# Designing a minibinder against a Rhodococcus anti-sigma factor

What is the target? It is an anti-sigma factor from Rhodococcus, one of a family of proteins that restrain transcription by holding sigma factors; the chain shown may be a single domain.

Target sequence: MTRAITPEPNVDGDESAIELGVHADASQLSVTRAVAATLAAQEDFDIDSIADIRLAIDEACSRLIVRATPGARMVCRFVPSDTEIHVAVTTTTIDRAALDANGFGWHVLNALTDSVSTYQSEAADGVITTTIEFSKRKHGWDE

What is the starting design? It is a helical minibinder of 85 residues.

Starting design: MDEEIREGLEEIDRLLEELERKFNDEIFEEFFRRVFERREDLREMVRRGDDPEEVMVFARKIAKFIRDFFEFVAREEEEEEERRR

Folding the sequences together gives this model.
Amino acid sequence: MTRAITPEPNVDGDESAIELGVHADASQLSVTRAVAATLAAQEDFDIDSIADIRLAIDEACSRLIVRATPGARMVCRFVPSDTEIHVAVTTTTIDRAALDANGFGWHVLNALTDSVSTYQSEAADGVITTTIEFSKRKHGWDE
Amino acid sequence: MDEEIREGLEEIDRLLEELERKFNDEIFEEFFRRVFERREDLREMVRRGDDPEEVMVFARKIAKFIRDFFEFVAREEEEEEERRR
Repeated sequence: MTRAITPEPNVDGDESAIELGVHADASQLSVTRAVAATLAAQEDFDIDSIADIRLAIDEACSRLIVRATPGARMVCRFVPSDTEIHVAVTTTTIDRAALDANGFGWHVLNALTDSVSTYQSEAADGVITTTIEFSKRKHGWDE
Repeated sequence: MDEEIREGLEEIDRLLEELERKFNDEIFEEFFRRVFERREDLREMVRRGDDPEEVMVFARKIAKFIRDFFEFVAREEEEEEERRR
């Protein structure tokens, strides 16, 4: 008997997603760290993983803030699930050169998380939006 | 007072002082501010009476973050020196 899991599209987490919108400014980082840590604790991440998530979101936000357009808003989207937490940070940026794959920040994100990616999109009016996203798996999930 | 927490804070302070001594350009200055803010978060966790294990884990990760930055900068300086030869 096959026990095929129901095929869920990649729209999961929309109703469970938590969004935090702040100015793309370093003064907002303490709030983003606190929210990320609180959500990770609510999702029963262990202490080591909570610290990793704190540092990962801080790094992702910091890299975006450096390239953000004046007055930009930055949105942090948290999508918890049974196996992980997915975090995406998005703001408008001054150009497409948001990330250096050999830079210290990218190295840090890869060391703290289980996956990291970045992408950019351009709207019809030429506005560039850059996203850095990462995921952190819950300890012991692969049982 | 938890002695391990105090030692962790002192280590972060020593690393911040070393980082400040290397304060020659905007990259170091920005990195210093980021670490300083993380250290202030840690001090607030201590003042609030957060779980000591949680505080210690975060302190160790802050210290590692600073050390990793120093290693990264040292590697960049070595590569630059080799190109001049």

How does it sit? In the model, the binder lays helix 2 and helix 3 across helices of the target. From helix 2, the binder's R34 and R38 form salt bridges with the target's E59 and D58, D41 pairs with the target's R33, M45 rests on R54, and F31 meets F104. From helix 3, the binder's E53, E54 and V57 cover the target's I47, K61 pairs with D48 and D52, and F58 lies over R54 and L55. Farther along, F65, D68, F69 and F72 gather around F104.

How are effects judged? Structures and outcomes alike are computed, not measured: each effect reported here rests on how a structure prediction model scores the interface. Each candidate is compared with the parent, the best design so far.

## R38P

What happens when R38, a helix 2 arginine facing the target's L55 and D58, becomes proline? The mutation is predicted to be tolerated, ranking about level with the parent, which stays unchanged. P38 still touches L55 but loses the salt bridge with D58. Nearby, the binder's E37 gains a salt bridge and a backbone hydrogen bond to the target's R33, which may offset the loss.

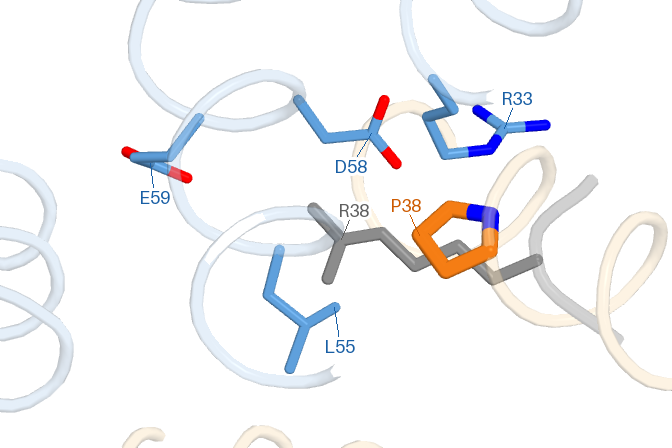
R38P beside the target's R33, L55, D58 and E59, with the old side chain gray, the new one orange and the target's residues blue. Each close-up shows one of several predicted models, with close polar atoms joined by dashes; the text counts only contacts that most of the models share.

## D41L

What if D41, the helix 2 aspartate paired with the target's R33, becomes leucine? This candidate ranks worse, so the parent stays. L41 still lies against R33, but the salt bridge is gone, and the binder's D68 also loses its contact with F104. An uncharged side chain probably makes a poorer partner for arginine here.

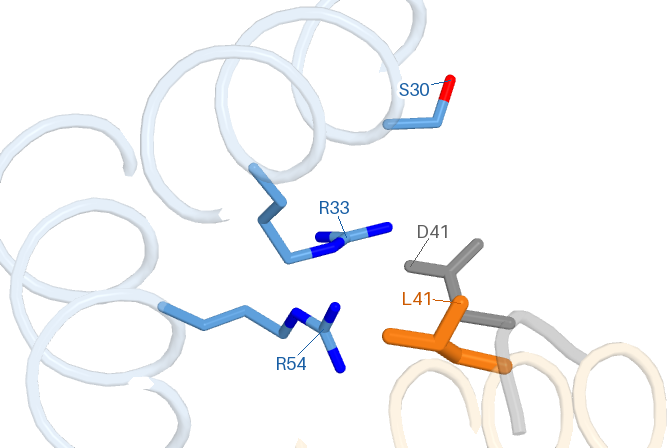
D41L, with the target's S30, R33 and R54.

## E37Q and K61Y

Can the binder take two mutations at once, E37Q on helix 2 and K61Y on helix 3? The pair is predicted to be severely damaging, and the parent is kept. E37 had only a slight contact with the target's R33, whereas K61 lay among D48, A51, D52 and L55, with salt bridges to both aspartates. Neither new side chain is placed with confidence. Losing the lysine's positive charge beside two acids is a plausible cause, but the mutations are not tested apart.

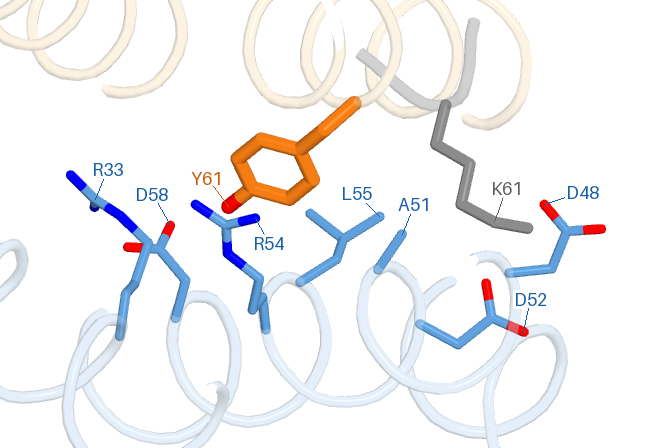
K61Y, with the target's R33, D48, A51, D52, R54, L55 and D58.

## F58L and F72Y

What do two helix 3 mutations do together, F58L over the target's R54 and L55, and F72Y beside G103 and F104? This candidate scores above the parent and becomes the new parent. L58 keeps both earlier contacts and adds A51, while Y72 keeps its two. The smaller leucine may fit better next to A51, though this candidate alone cannot say which mutation helps.

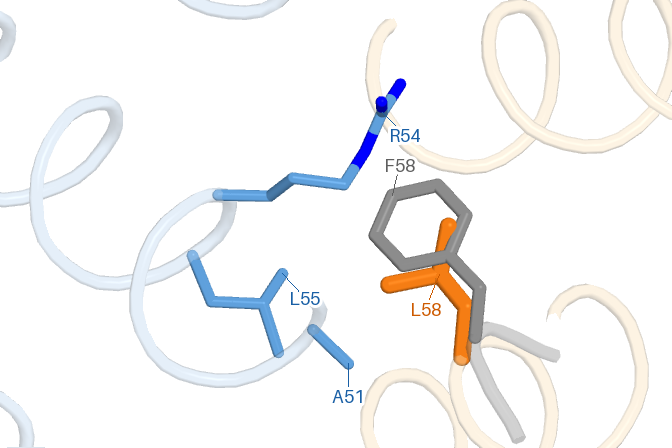
F58L, with the target's A51, R54 and L55.

## D25T and I62V

Does it matter if D25, in the loop before helix 2, becomes threonine while I62 on helix 3 becomes valine? Together they rank worse, and the parent stays. Residue 25 has no steady contact with the target before or after, and residue 62 only grazes L55 in both versions. The binder's E30 even gains a contact with the target's V66, so the contacts do not explain the drop.

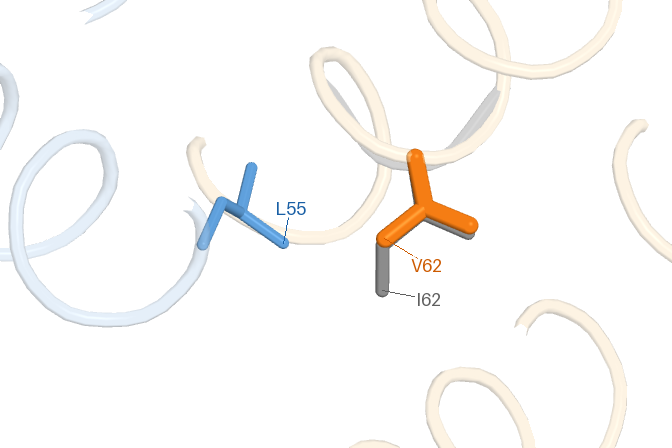
I62V, with the target's L55.

## D41F

How does an aromatic ring do at position 41, where the parent's aspartate now forms salt bridges with both R33 and R54 of the target? D41F scores below the parent, which is retained. F41 still lies against both arginines, but both salt bridges vanish. As with leucine, contact without negative charge seems not to be enough.

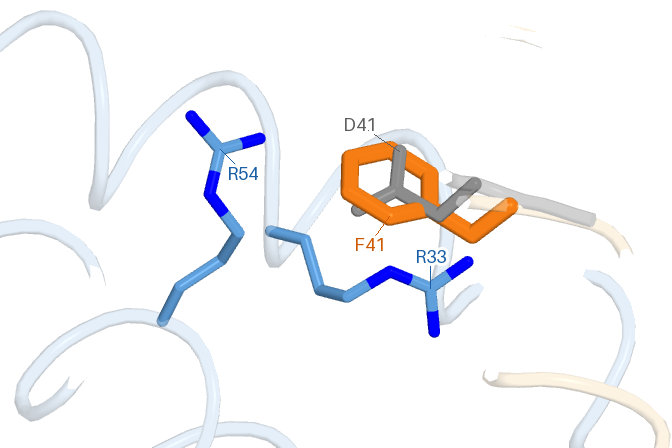
D41F, with the target's R33 and R54.

## Y72I

Could isoleucine stand in for Y72, the helix 3 tyrosine resting on the target's G103 and F104? The mutation is predicted to be severely damaging, and the parent carries on. The model no longer places residue 72 confidently against the target. Isoleucine is greasy but has no aromatic ring, which may be what F104 is missing.

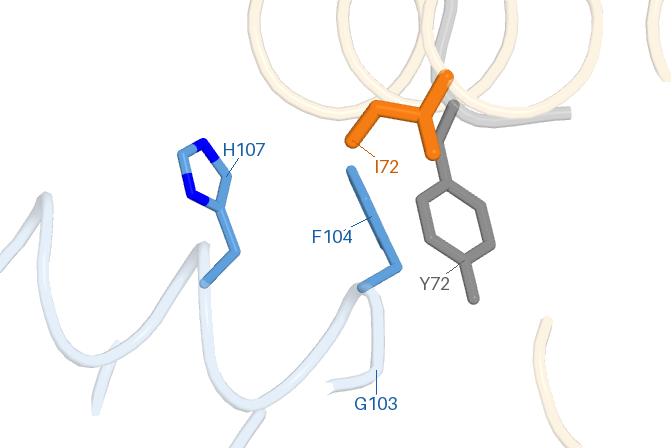
Y72I laid onto the earlier design's pose, with the target's G103, F104 and H107.

## D41N and Y72E

What if D41 becomes asparagine, close to aspartate in shape but neutral, while Y72 becomes glutamate? This candidate ranks far worse, leaving the parent in place. N41 keeps only its packing on the target's R33, losing the salt bridges with R33 and R54. E72 still touches F104 but no longer G103. One mutation removes a useful charge and the other an aromatic ring; either could contribute, and the candidate cannot divide the blame.

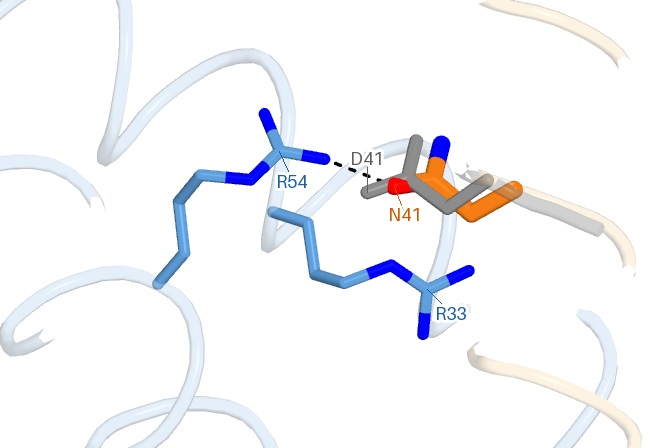
D41N, with the target's R33 and R54.

## V57Y and F69E

How does helix 3 respond when V57, set against the target's I47, becomes tyrosine and F69, set against F104, becomes glutamate? The combination is predicted to be severely damaging, so the parent does not change. Neither new residue has a trustworthy position at the interface. Putting a charged group where a phenylalanine met F104 is a likely liability, but the larger side chain at 57 may matter as well.

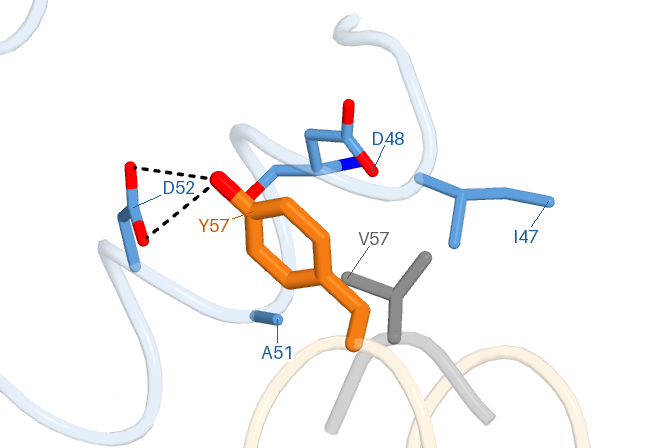
V57Y, with the target's I47, D48, A51 and D52.

## F31Q and D50E

Can F31, a helix 2 phenylalanine touching the target's F104, become glutamine while D50, in the loop between helices 2 and 3, becomes glutamate? The pair is predicted to be advantageous and forms the new parent. Q31 still contacts F104, and residue 50 has no steady contact either way. These contacts do not show why the candidate ranks better, nor which mutation is responsible.

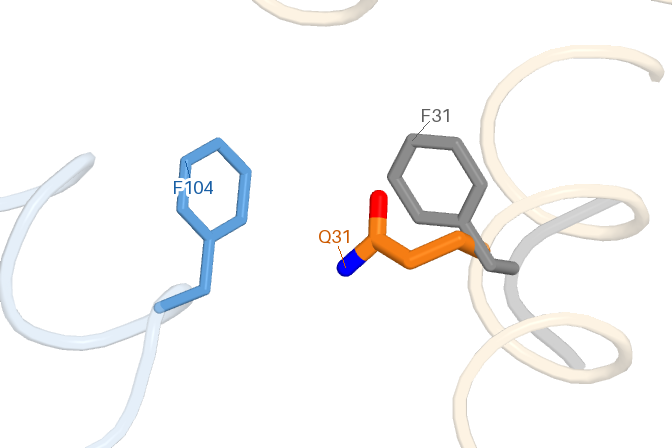
F31Q, with the target's F104.

## M45R

What follows when M45, a helix 2 methionine lying on the target's R54, becomes arginine? The candidate ranks far worse, and the parent is kept. The contact with R54 is no longer modelled with confidence. Two positive charges facing each other would be expected to repel, whereas the neutral methionine avoids that problem.

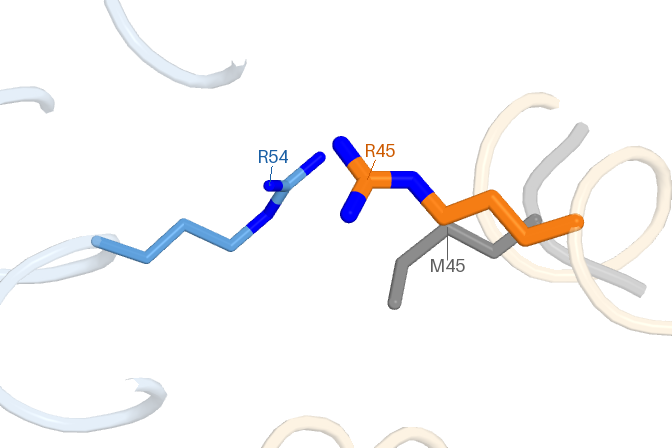
M45R laid onto the earlier design's pose, with the target's R54.

## F65V

Does F65, the helix 3 phenylalanine set against the target's V108, A111 and L112, need its full size? F65V is predicted to be tolerated, about equal to the parent, which stays. V65 keeps V108 and L112, loses A111 and touches F104. Elsewhere, the binder's Q31 hydrogen-bonds to the backbone of F104, while R34 loses its salt bridge with E59 and D41 loses its own with R54. These gains and losses may roughly cancel.

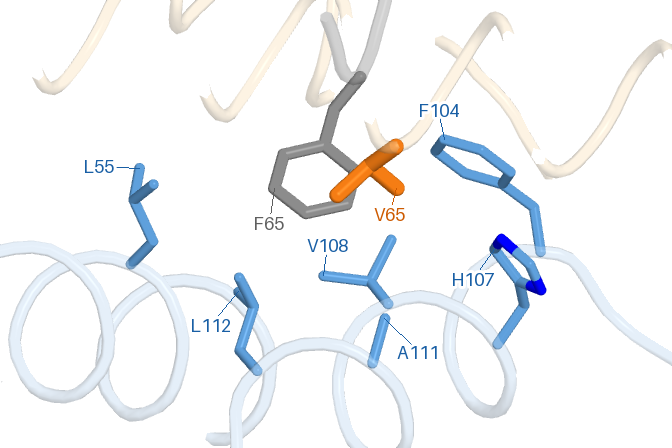
F65V, with the target's L55, F104, H107, V108, A111 and L112.

## D68E

What does slightly more length do at position 68, where a helix 3 aspartate touches the target's F104? D68E ranks better and becomes the new parent. E68 keeps the contact with F104 and adds a hydrogen bond to H107. The charge is unchanged, so the longer side chain's reach is the likely reason.

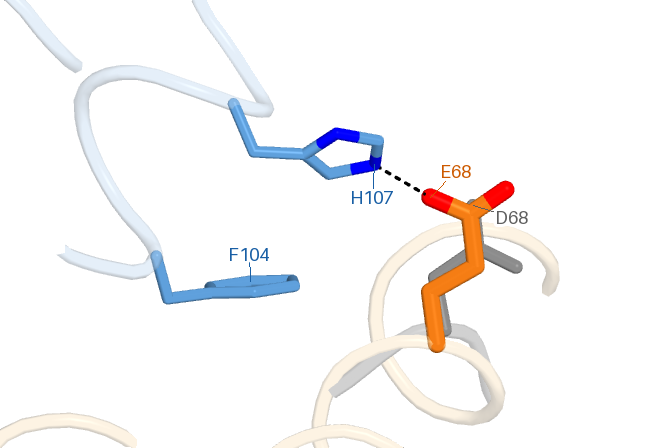
D68E, with the target's F104 and H107.

## L58F

What if position 58 goes back to phenylalanine in the present parent? On its own, L58F is predicted to be severely damaging, and the parent remains. F58 still meets the target's R54 and L55 but loses A51. This supports the idea that the smaller leucine suits the spot better than a bulky ring.

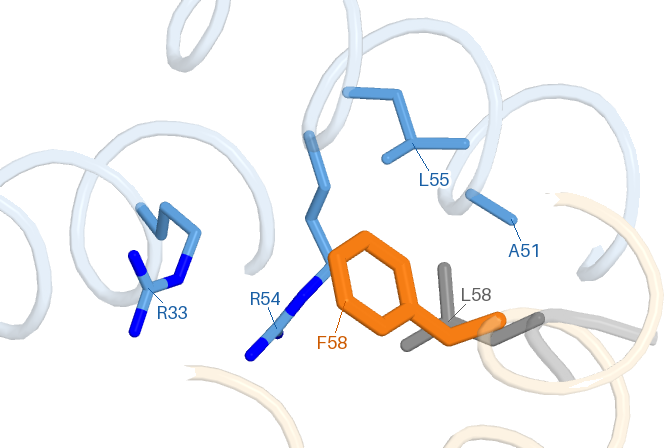
L58F, with the target's R33, A51, R54 and L55.

## V35F

Can a larger side chain at position 35 of helix 2, where valine has no steady contact with the target, add something useful? V35F scores level with the parent, so nothing is carried forward. F35 does reach the target's F104, yet the added contact brings no predicted gain, perhaps because that phenylalanine is already well covered.

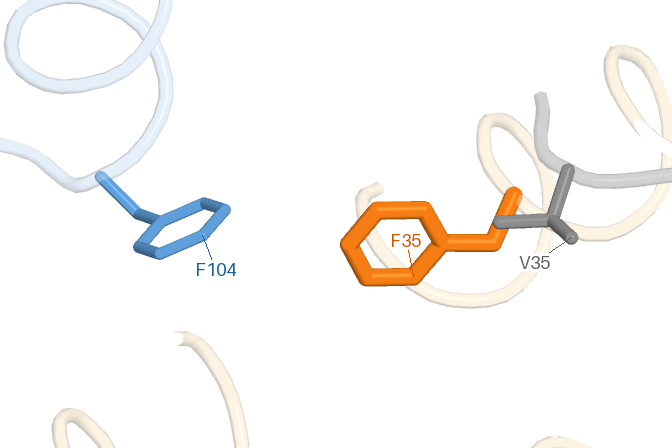
V35F, with the target's F104.

## D41F and P52V

Does D41F fare differently in this parent when P52, at the start of helix 3, also becomes valine? The pair is predicted to be tolerated, about on par with the parent, which is kept. F41 touches the target's R33, R54 and L55 but forms no salt bridge. The binder's E50 gains one with R54, which may compensate, while R38 loses its own with D58. P52V makes no steady contact, and its share is unknown.

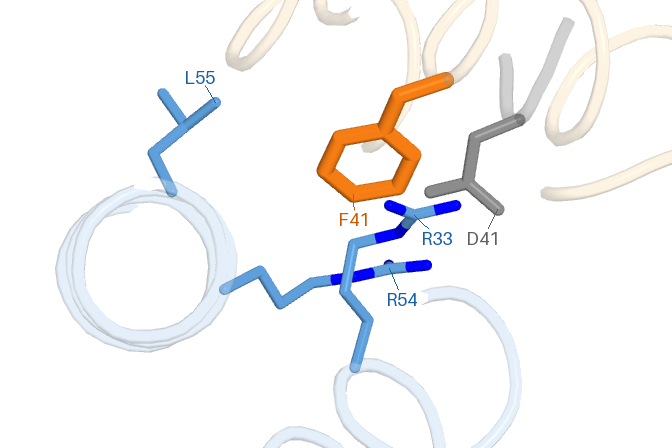
D41F, with the target's R33, R54 and L55.

## The resulting design

Which design stands at the end? It is the parent that gained D68E, and it also carries F31Q, D50E, F58L and F72Y. It ranks far better than the starting design.

Final design: MDEEIREGLEEIDRLLEELERKFNDEIFEEQFRRVFERREDLREMVRRGEDPEEVMVLARKIAKFIREFFEYVAREEEEEEERRR

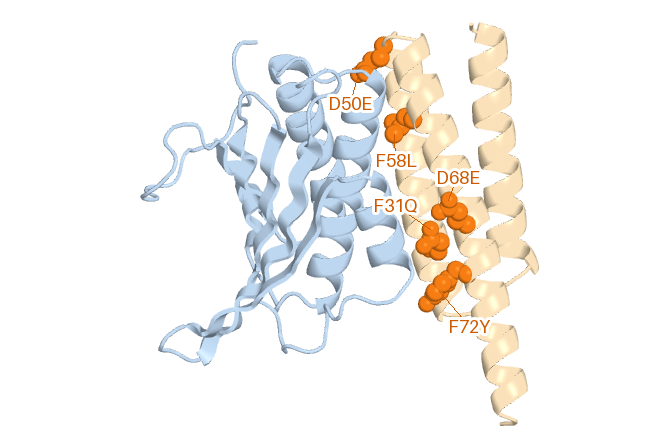
The whole final complex, with the target pale blue, the binder pale orange and the side chains that differ from the start as orange spheres.

## What does this target want from a binder?

The predictions favor matching charge with opposite charge. Opposite the target's R33 and R54, position 41 does best with aspartate: leucine and phenylalanine each rank worse alone, though phenylalanine holds level alongside P52V. Position 45 should stay free of positive charge. K61 suits the acidic D48 and D52, although its replacement was tested only together with E37Q. R38 also faces acids, yet proline is tolerated there.

Where is shape decisive? At position 58, leucine beside A51, R54 and L55 is favored over phenylalanine. Around F104, an aromatic residue at 72 looks important, since isoleucine fares badly, but tyrosine's edge over phenylalanine is never isolated. Keeping F69 and V57 is prudent, with the same doubt about which one matters more. Glutamate at 68 adds a predicted bond to H107, and position 65 accepts either phenylalanine or valine.

What should be avoided? Losing charge partners, crowding A51 and assuming that every extra contact helps: V35F gains one without ranking any better.